Interviewer: The starting design is a nanobody against a cryptophyte protein containing a small ribosomal subunit uS7 domain.

The target sequence: MSVNIKKKLLISAYLKLFLKQGKQGKTEKLLKLSFSNLKKIKQMNPLLLFLDFIKKARPFCEVKSLRIRGSIQKIPVIIKQNRQKSLVLRWLLTNTVSRNEKTIVESLSKELIETVALQSRTIKVCDEMHKSAELNKIFIQFKN

The starting nanobody: EVQLVESGGGLVQAGGSLRLSCVASGITISDARLAWYRQPPGNERDWVATIYYFRTAYADSVKGRFTVSRDNAKNTLYLQMNSLEPEDTATYYCWDYDNRIWGQGTLVTVSS

With each chain numbered sequentially, how does it sit?

Designer: It covers the target's L118–S120 loop and neighboring helices. Binder residues Y37, W47, T50 and Y97 meet the target's A117–Q119, while R33 and D98 lie near target K124. In CDR2, Y52 and R55 reach target D127. Every structure and binding outcome here is computed, not measured.

Interviewer: What does the binder mutation R33G do?

Designer: It is predicted to destabilize the complex, so the start remains the incumbent, our best design so far. Arginine hydrogen-bonds to the target's S120 backbone and rests against K124, despite their like charges. Glycine has no side chain to do either, and no reliable pose emerges.

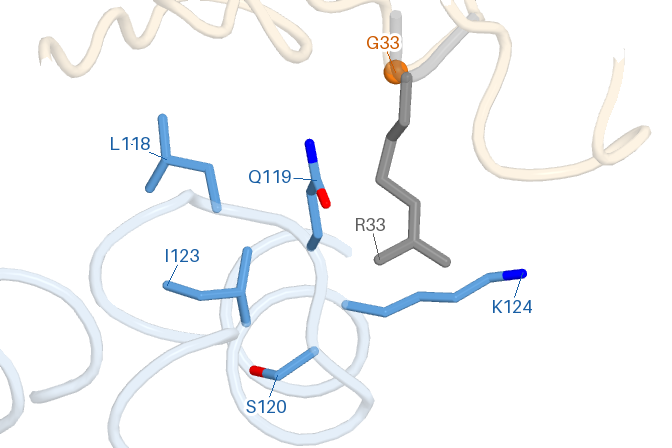
R33G near target S120 and K124, with the old side chain gray, the new orange and the target blue. Only one of the repeated predictions is pictured each time, with dashes for its possible hydrogen bonds; a bond that most other predictions lack is treated as absent in the text.

Interviewer: And Y53W with F54K, in CDR2?

Designer: The pair is predicted to stabilize the complex greatly and becomes the incumbent. Tyrosine only grazed target K131, whereas tryptophan spreads across D127, H130, K131 and E134. Phenylalanine had no lasting contact, but lysine forms a salt bridge with target E134. Binder Y52 also gains a hydrogen bond to target E128. This trial cannot divide the credit.

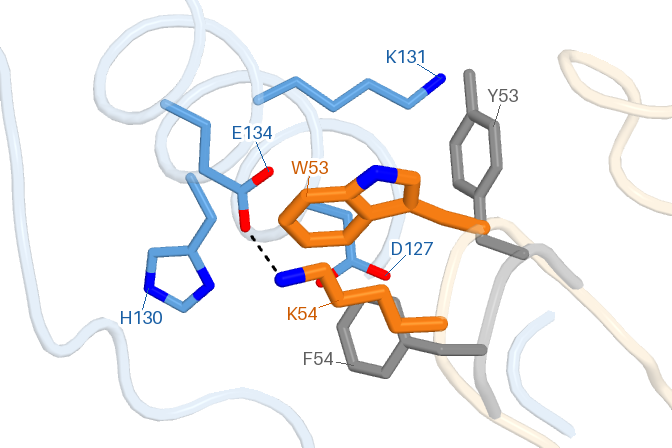
Y53W and F54K beside target D127, H130, K131 and E134.

Interviewer: How about R55F?

Designer: Strong destabilization is predicted, and the incumbent stays. Arginine hydrogen-bonds to the target's K56 backbone, leans on L118 and pairs with D127. Phenylalanine can make neither polar interaction, which may explain why its pose is uncertain.

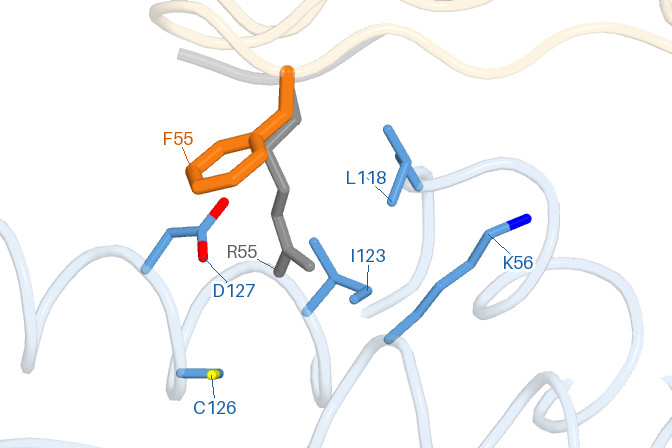
R55F laid onto the earlier pose, near target K56, L118 and D127.

Interviewer: What about Y52F with T56S?

Designer: Together they are predicted to destabilize the complex and are dropped. Without the hydroxyl, binder position 52 loses its hydrogen bond to target E128, and its packing shifts from I123 toward K124. Binder W53 loses target H130 and E134, although contacts appear around A117 and Q119. Serine, like threonine, just brushes target L118. The missing hydroxyl is a plausible cause, but is not isolated.

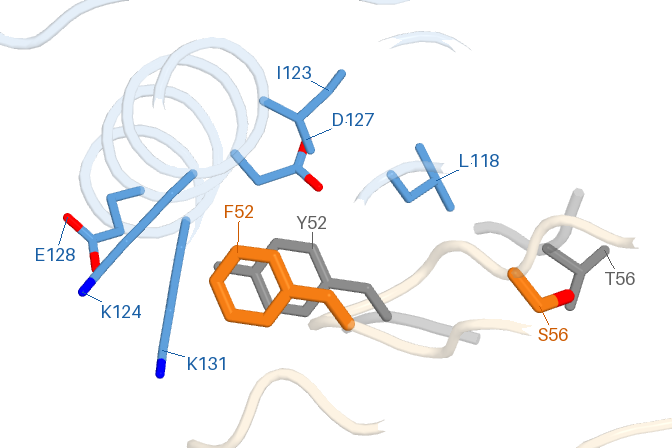
Y52F and T56S with target L118, I123, K124, D127 and E128.

Interviewer: What happens with R33Q?

Designer: This mutation is predicted to stabilize the complex and is carried forward. Glutamine hydrogen-bonds to the target's L118 backbone, where arginine bonded to S120 and packed against Q119 and K124. Removing a positive charge beside K124 probably helps. Binder A35, Y52 and Y97 also gain contacts with target Q119, K124 and the R121 backbone, respectively.

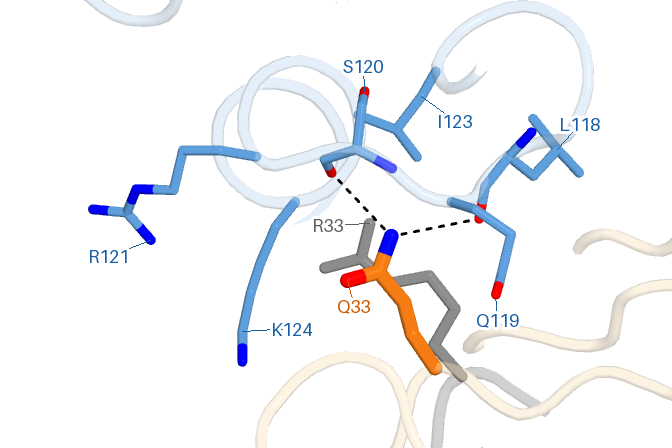
R33Q beside target L118, Q119, S120 and K124.

Interviewer: And R55H?

Designer: It is predicted to destabilize the complex severely, so arginine stays. No dependable pose is found. Histidine is shorter and usually neutral, so it probably cannot span the target's K56 backbone and D127.

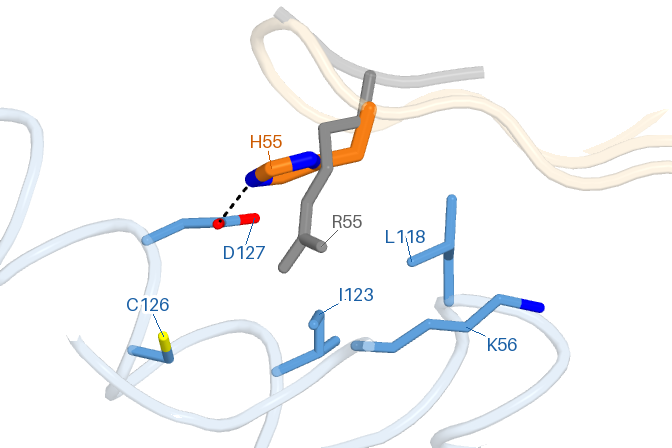
R55H near target K56, L118 and D127.

Interviewer: How does Q33Y with T56A fare?

Designer: A large destabilization is predicted, and neither is kept. Tyrosine retains the bond to the target's L118 backbone and adds packing on L118, Q119 and I123. However, binder A35 loses target Q119, and binder Y52 loses target I123 and K124. Alanine, like threonine, scarcely reaches target L118. The ring may crowd its neighbors, though the two mutations are not separated.

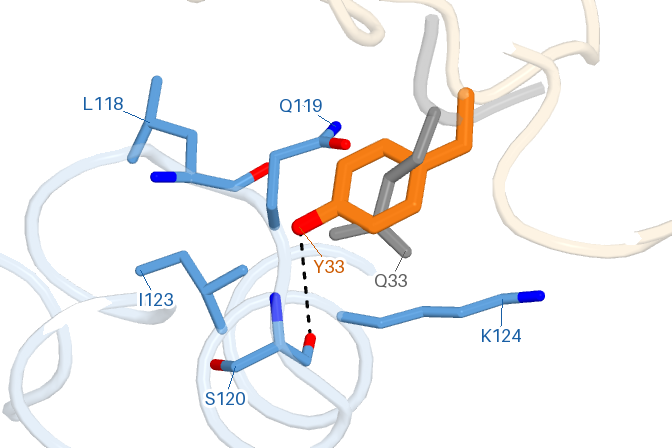
Q33Y among target L118, Q119, I123 and K124.

Interviewer: What does T50R do?

Designer: The complex is predicted to be much less stable, so the incumbent holds. Threonine hydrogen-bonds to the target's A117 backbone and nestles against L118 and Q119. Arginine yields no trustworthy pose, perhaps because it is too long for that space.

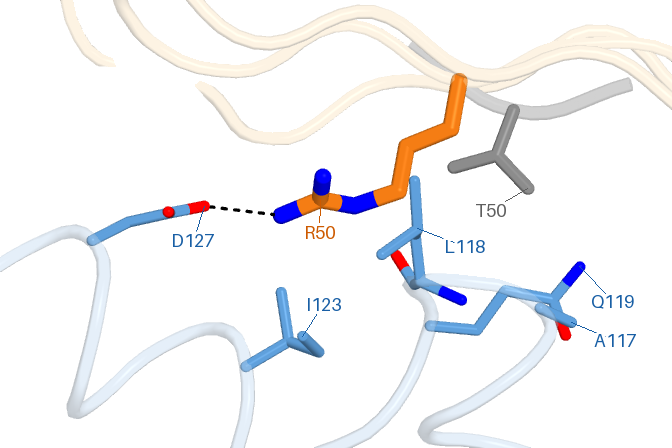
T50R near target A117, L118 and Q119.

Interviewer: And Y97W, in CDR3?

Designer: Tryptophan is predicted to stabilize the complex, giving a new incumbent. Tyrosine packed on target Q119 and S120 and bonded to the R121 backbone. Tryptophan packs on all three and bonds to the Q119 backbone instead. Its broader ring seems to cover the loop better.

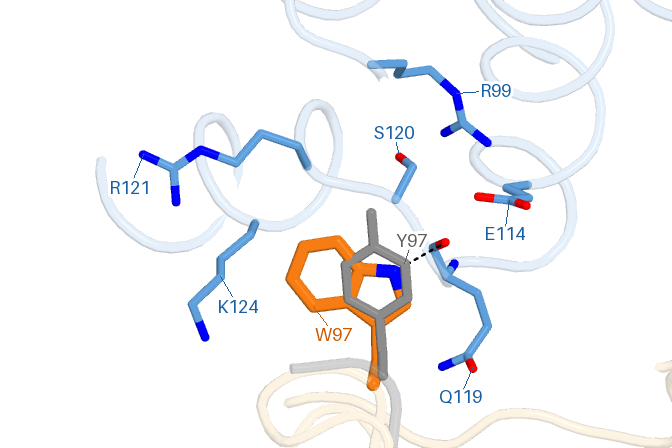
Y97W beside target Q119, S120 and R121.

Interviewer: What about W53Y with K54Y?

Designer: Predicted to destabilize the complex, this pair is set aside. At binder position 53, tyrosine keeps target D127 and K131 but loses H130 and E134. At 54, the salt bridge disappears. Hydrogen bonds from binder Q33 and Y52 to target L118 and E128 also go. Either mutation could contribute.

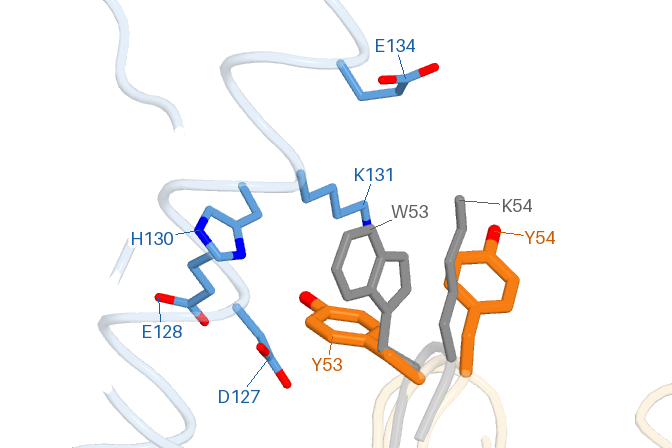
W53Y and K54Y with target D127, H130, K131 and E134.

Interviewer: How does Q33W fare?

Designer: It is predicted to destabilize the complex sharply and is not kept. In the incumbent, glutamine bonds to the target backbone at both L118 and S120, while tryptophan gives no convincing pose. Alongside the other variants, this suggests a preference for a medium-sized, neutral, polar side chain.

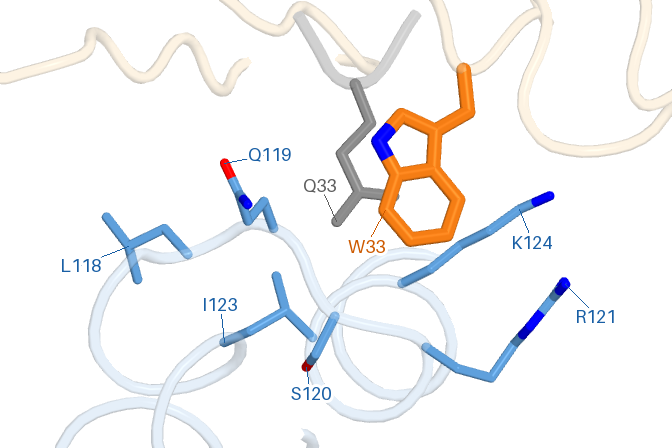
Q33W near target L118, Q119 and S120.

Interviewer: And T56Y?

Designer: Predicted stability is essentially unchanged, so threonine stays. Both side chains merely skim target L118, so the ring adds little.

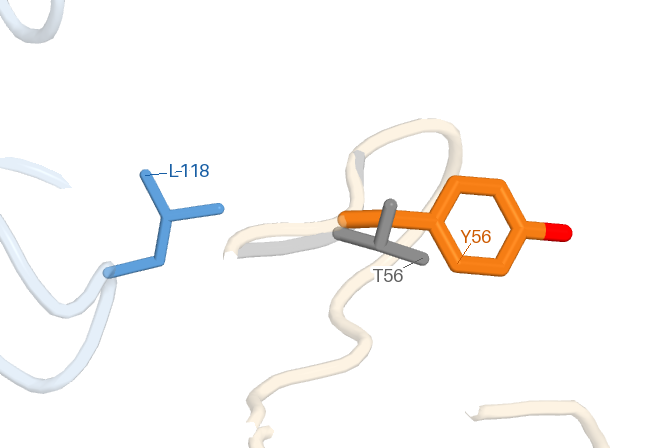
T56Y beside target L118.

Interviewer: What about R100K?

Designer: It is predicted neither to stabilize nor to destabilize the complex appreciably, and the incumbent remains. Neither side chain makes sustained contact with the target.

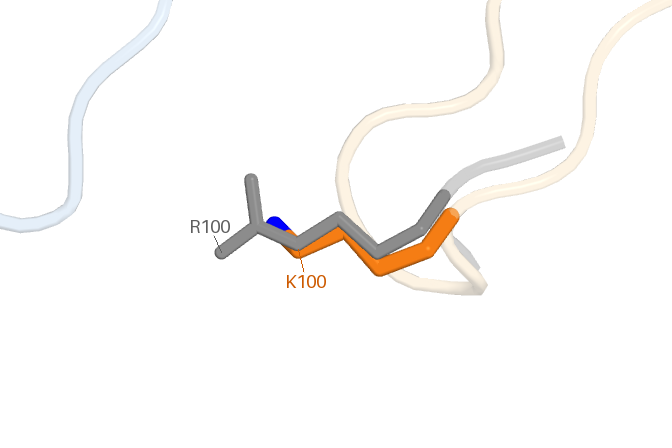
R100K, with no target residue close enough to draw.

Interviewer: What does D98S do?

Designer: The complex is predicted to be about as stable as before, and aspartate stays. Its salt bridge with target K124 gives way to a glancing contact. The contacts alone don't explain why that costs so little.

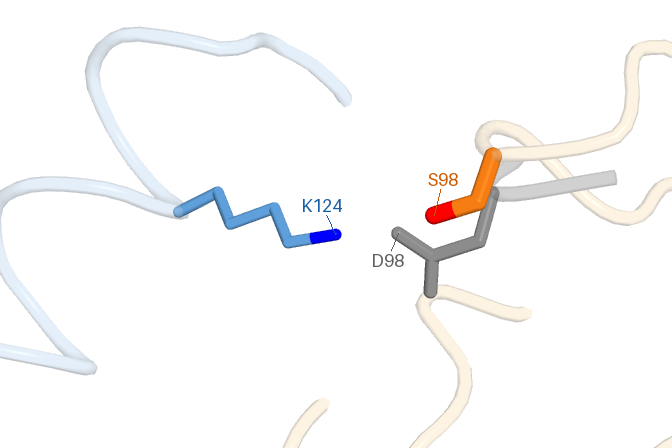
D98S beside target K124.

Interviewer: And R55E with W97L?

Designer: These are predicted to destabilize the complex heavily, and both are discarded. No pose is dependable. Glutamate would put a negative charge near target D127, while leucine gives up the ring covering Q119–R121 and its hydrogen bond. Their shares are unknown.

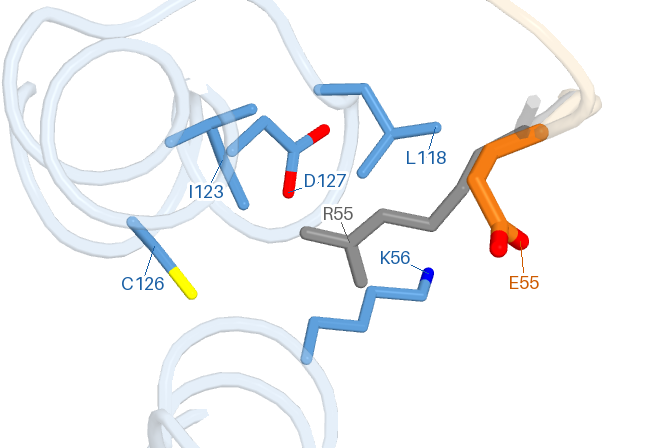
R55E laid onto the earlier pose, near target K56, L118 and D127.

Interviewer: How about K54A?

Designer: Alanine is predicted to destabilize the complex, so lysine stays. The salt bridge to target E134 vanishes, and binder W53 loses E134 too, although binder Y37 gains packing on target Q119. This single mutation suggests that lysine contributes in its own right.

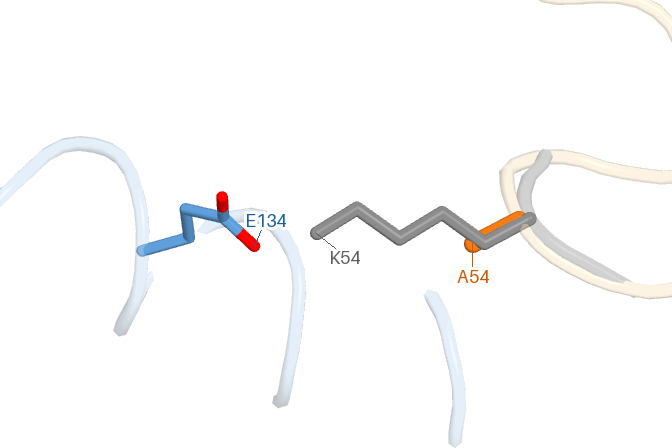
K54A beside target E134.

Interviewer: Which design is best overall?

Designer: The one carrying R33Q, Y53W, F54K and Y97W. It is predicted to form a far more stable complex than the start, with a confidently modelled interface.

Its sequence: EVQLVESGGGLVQAGGSLRLSCVASGITISDAQLAWYRQPPGNERDWVATIYWKRTAYADSVKGRFTVSRDNAKNTLYLQMNSLEPEDTATYYCWDWDNRIWGQGTLVTVSS

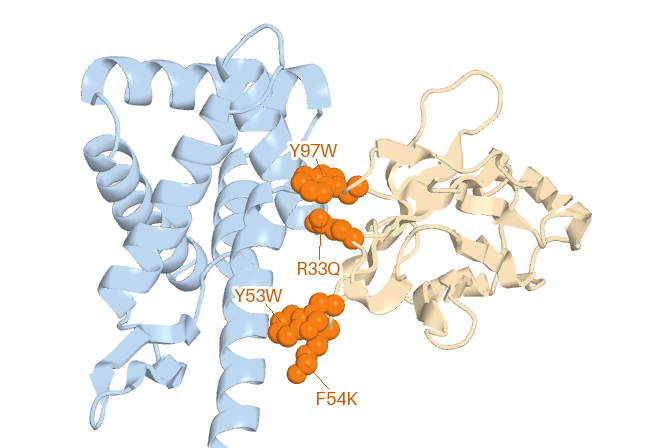
The final complex, with the target pale blue, the binder pale orange and the changed side chains as orange spheres.

Interviewer: What does this target want from a binder?

Designer: Around the target's A117–R121, the predictions favor backbone hydrogen bonds and close packing: compact threonine at binder position 50, neutral glutamine at 33 and tryptophan at 97. Along the target's D127–E134 helix, they favor lysine at 54 and arginine at 55 for the acidic residues. Tyrosine at 52 and tryptophan at 53 appear to suit that helix too, though neither is changed alone.

Binder positions 56, 98 and 100 tolerate the single mutations tried. The predictions argue against glycine or bulky rings at 33, arginine at 50, and giving up the positive charge at 54 or, especially, 55.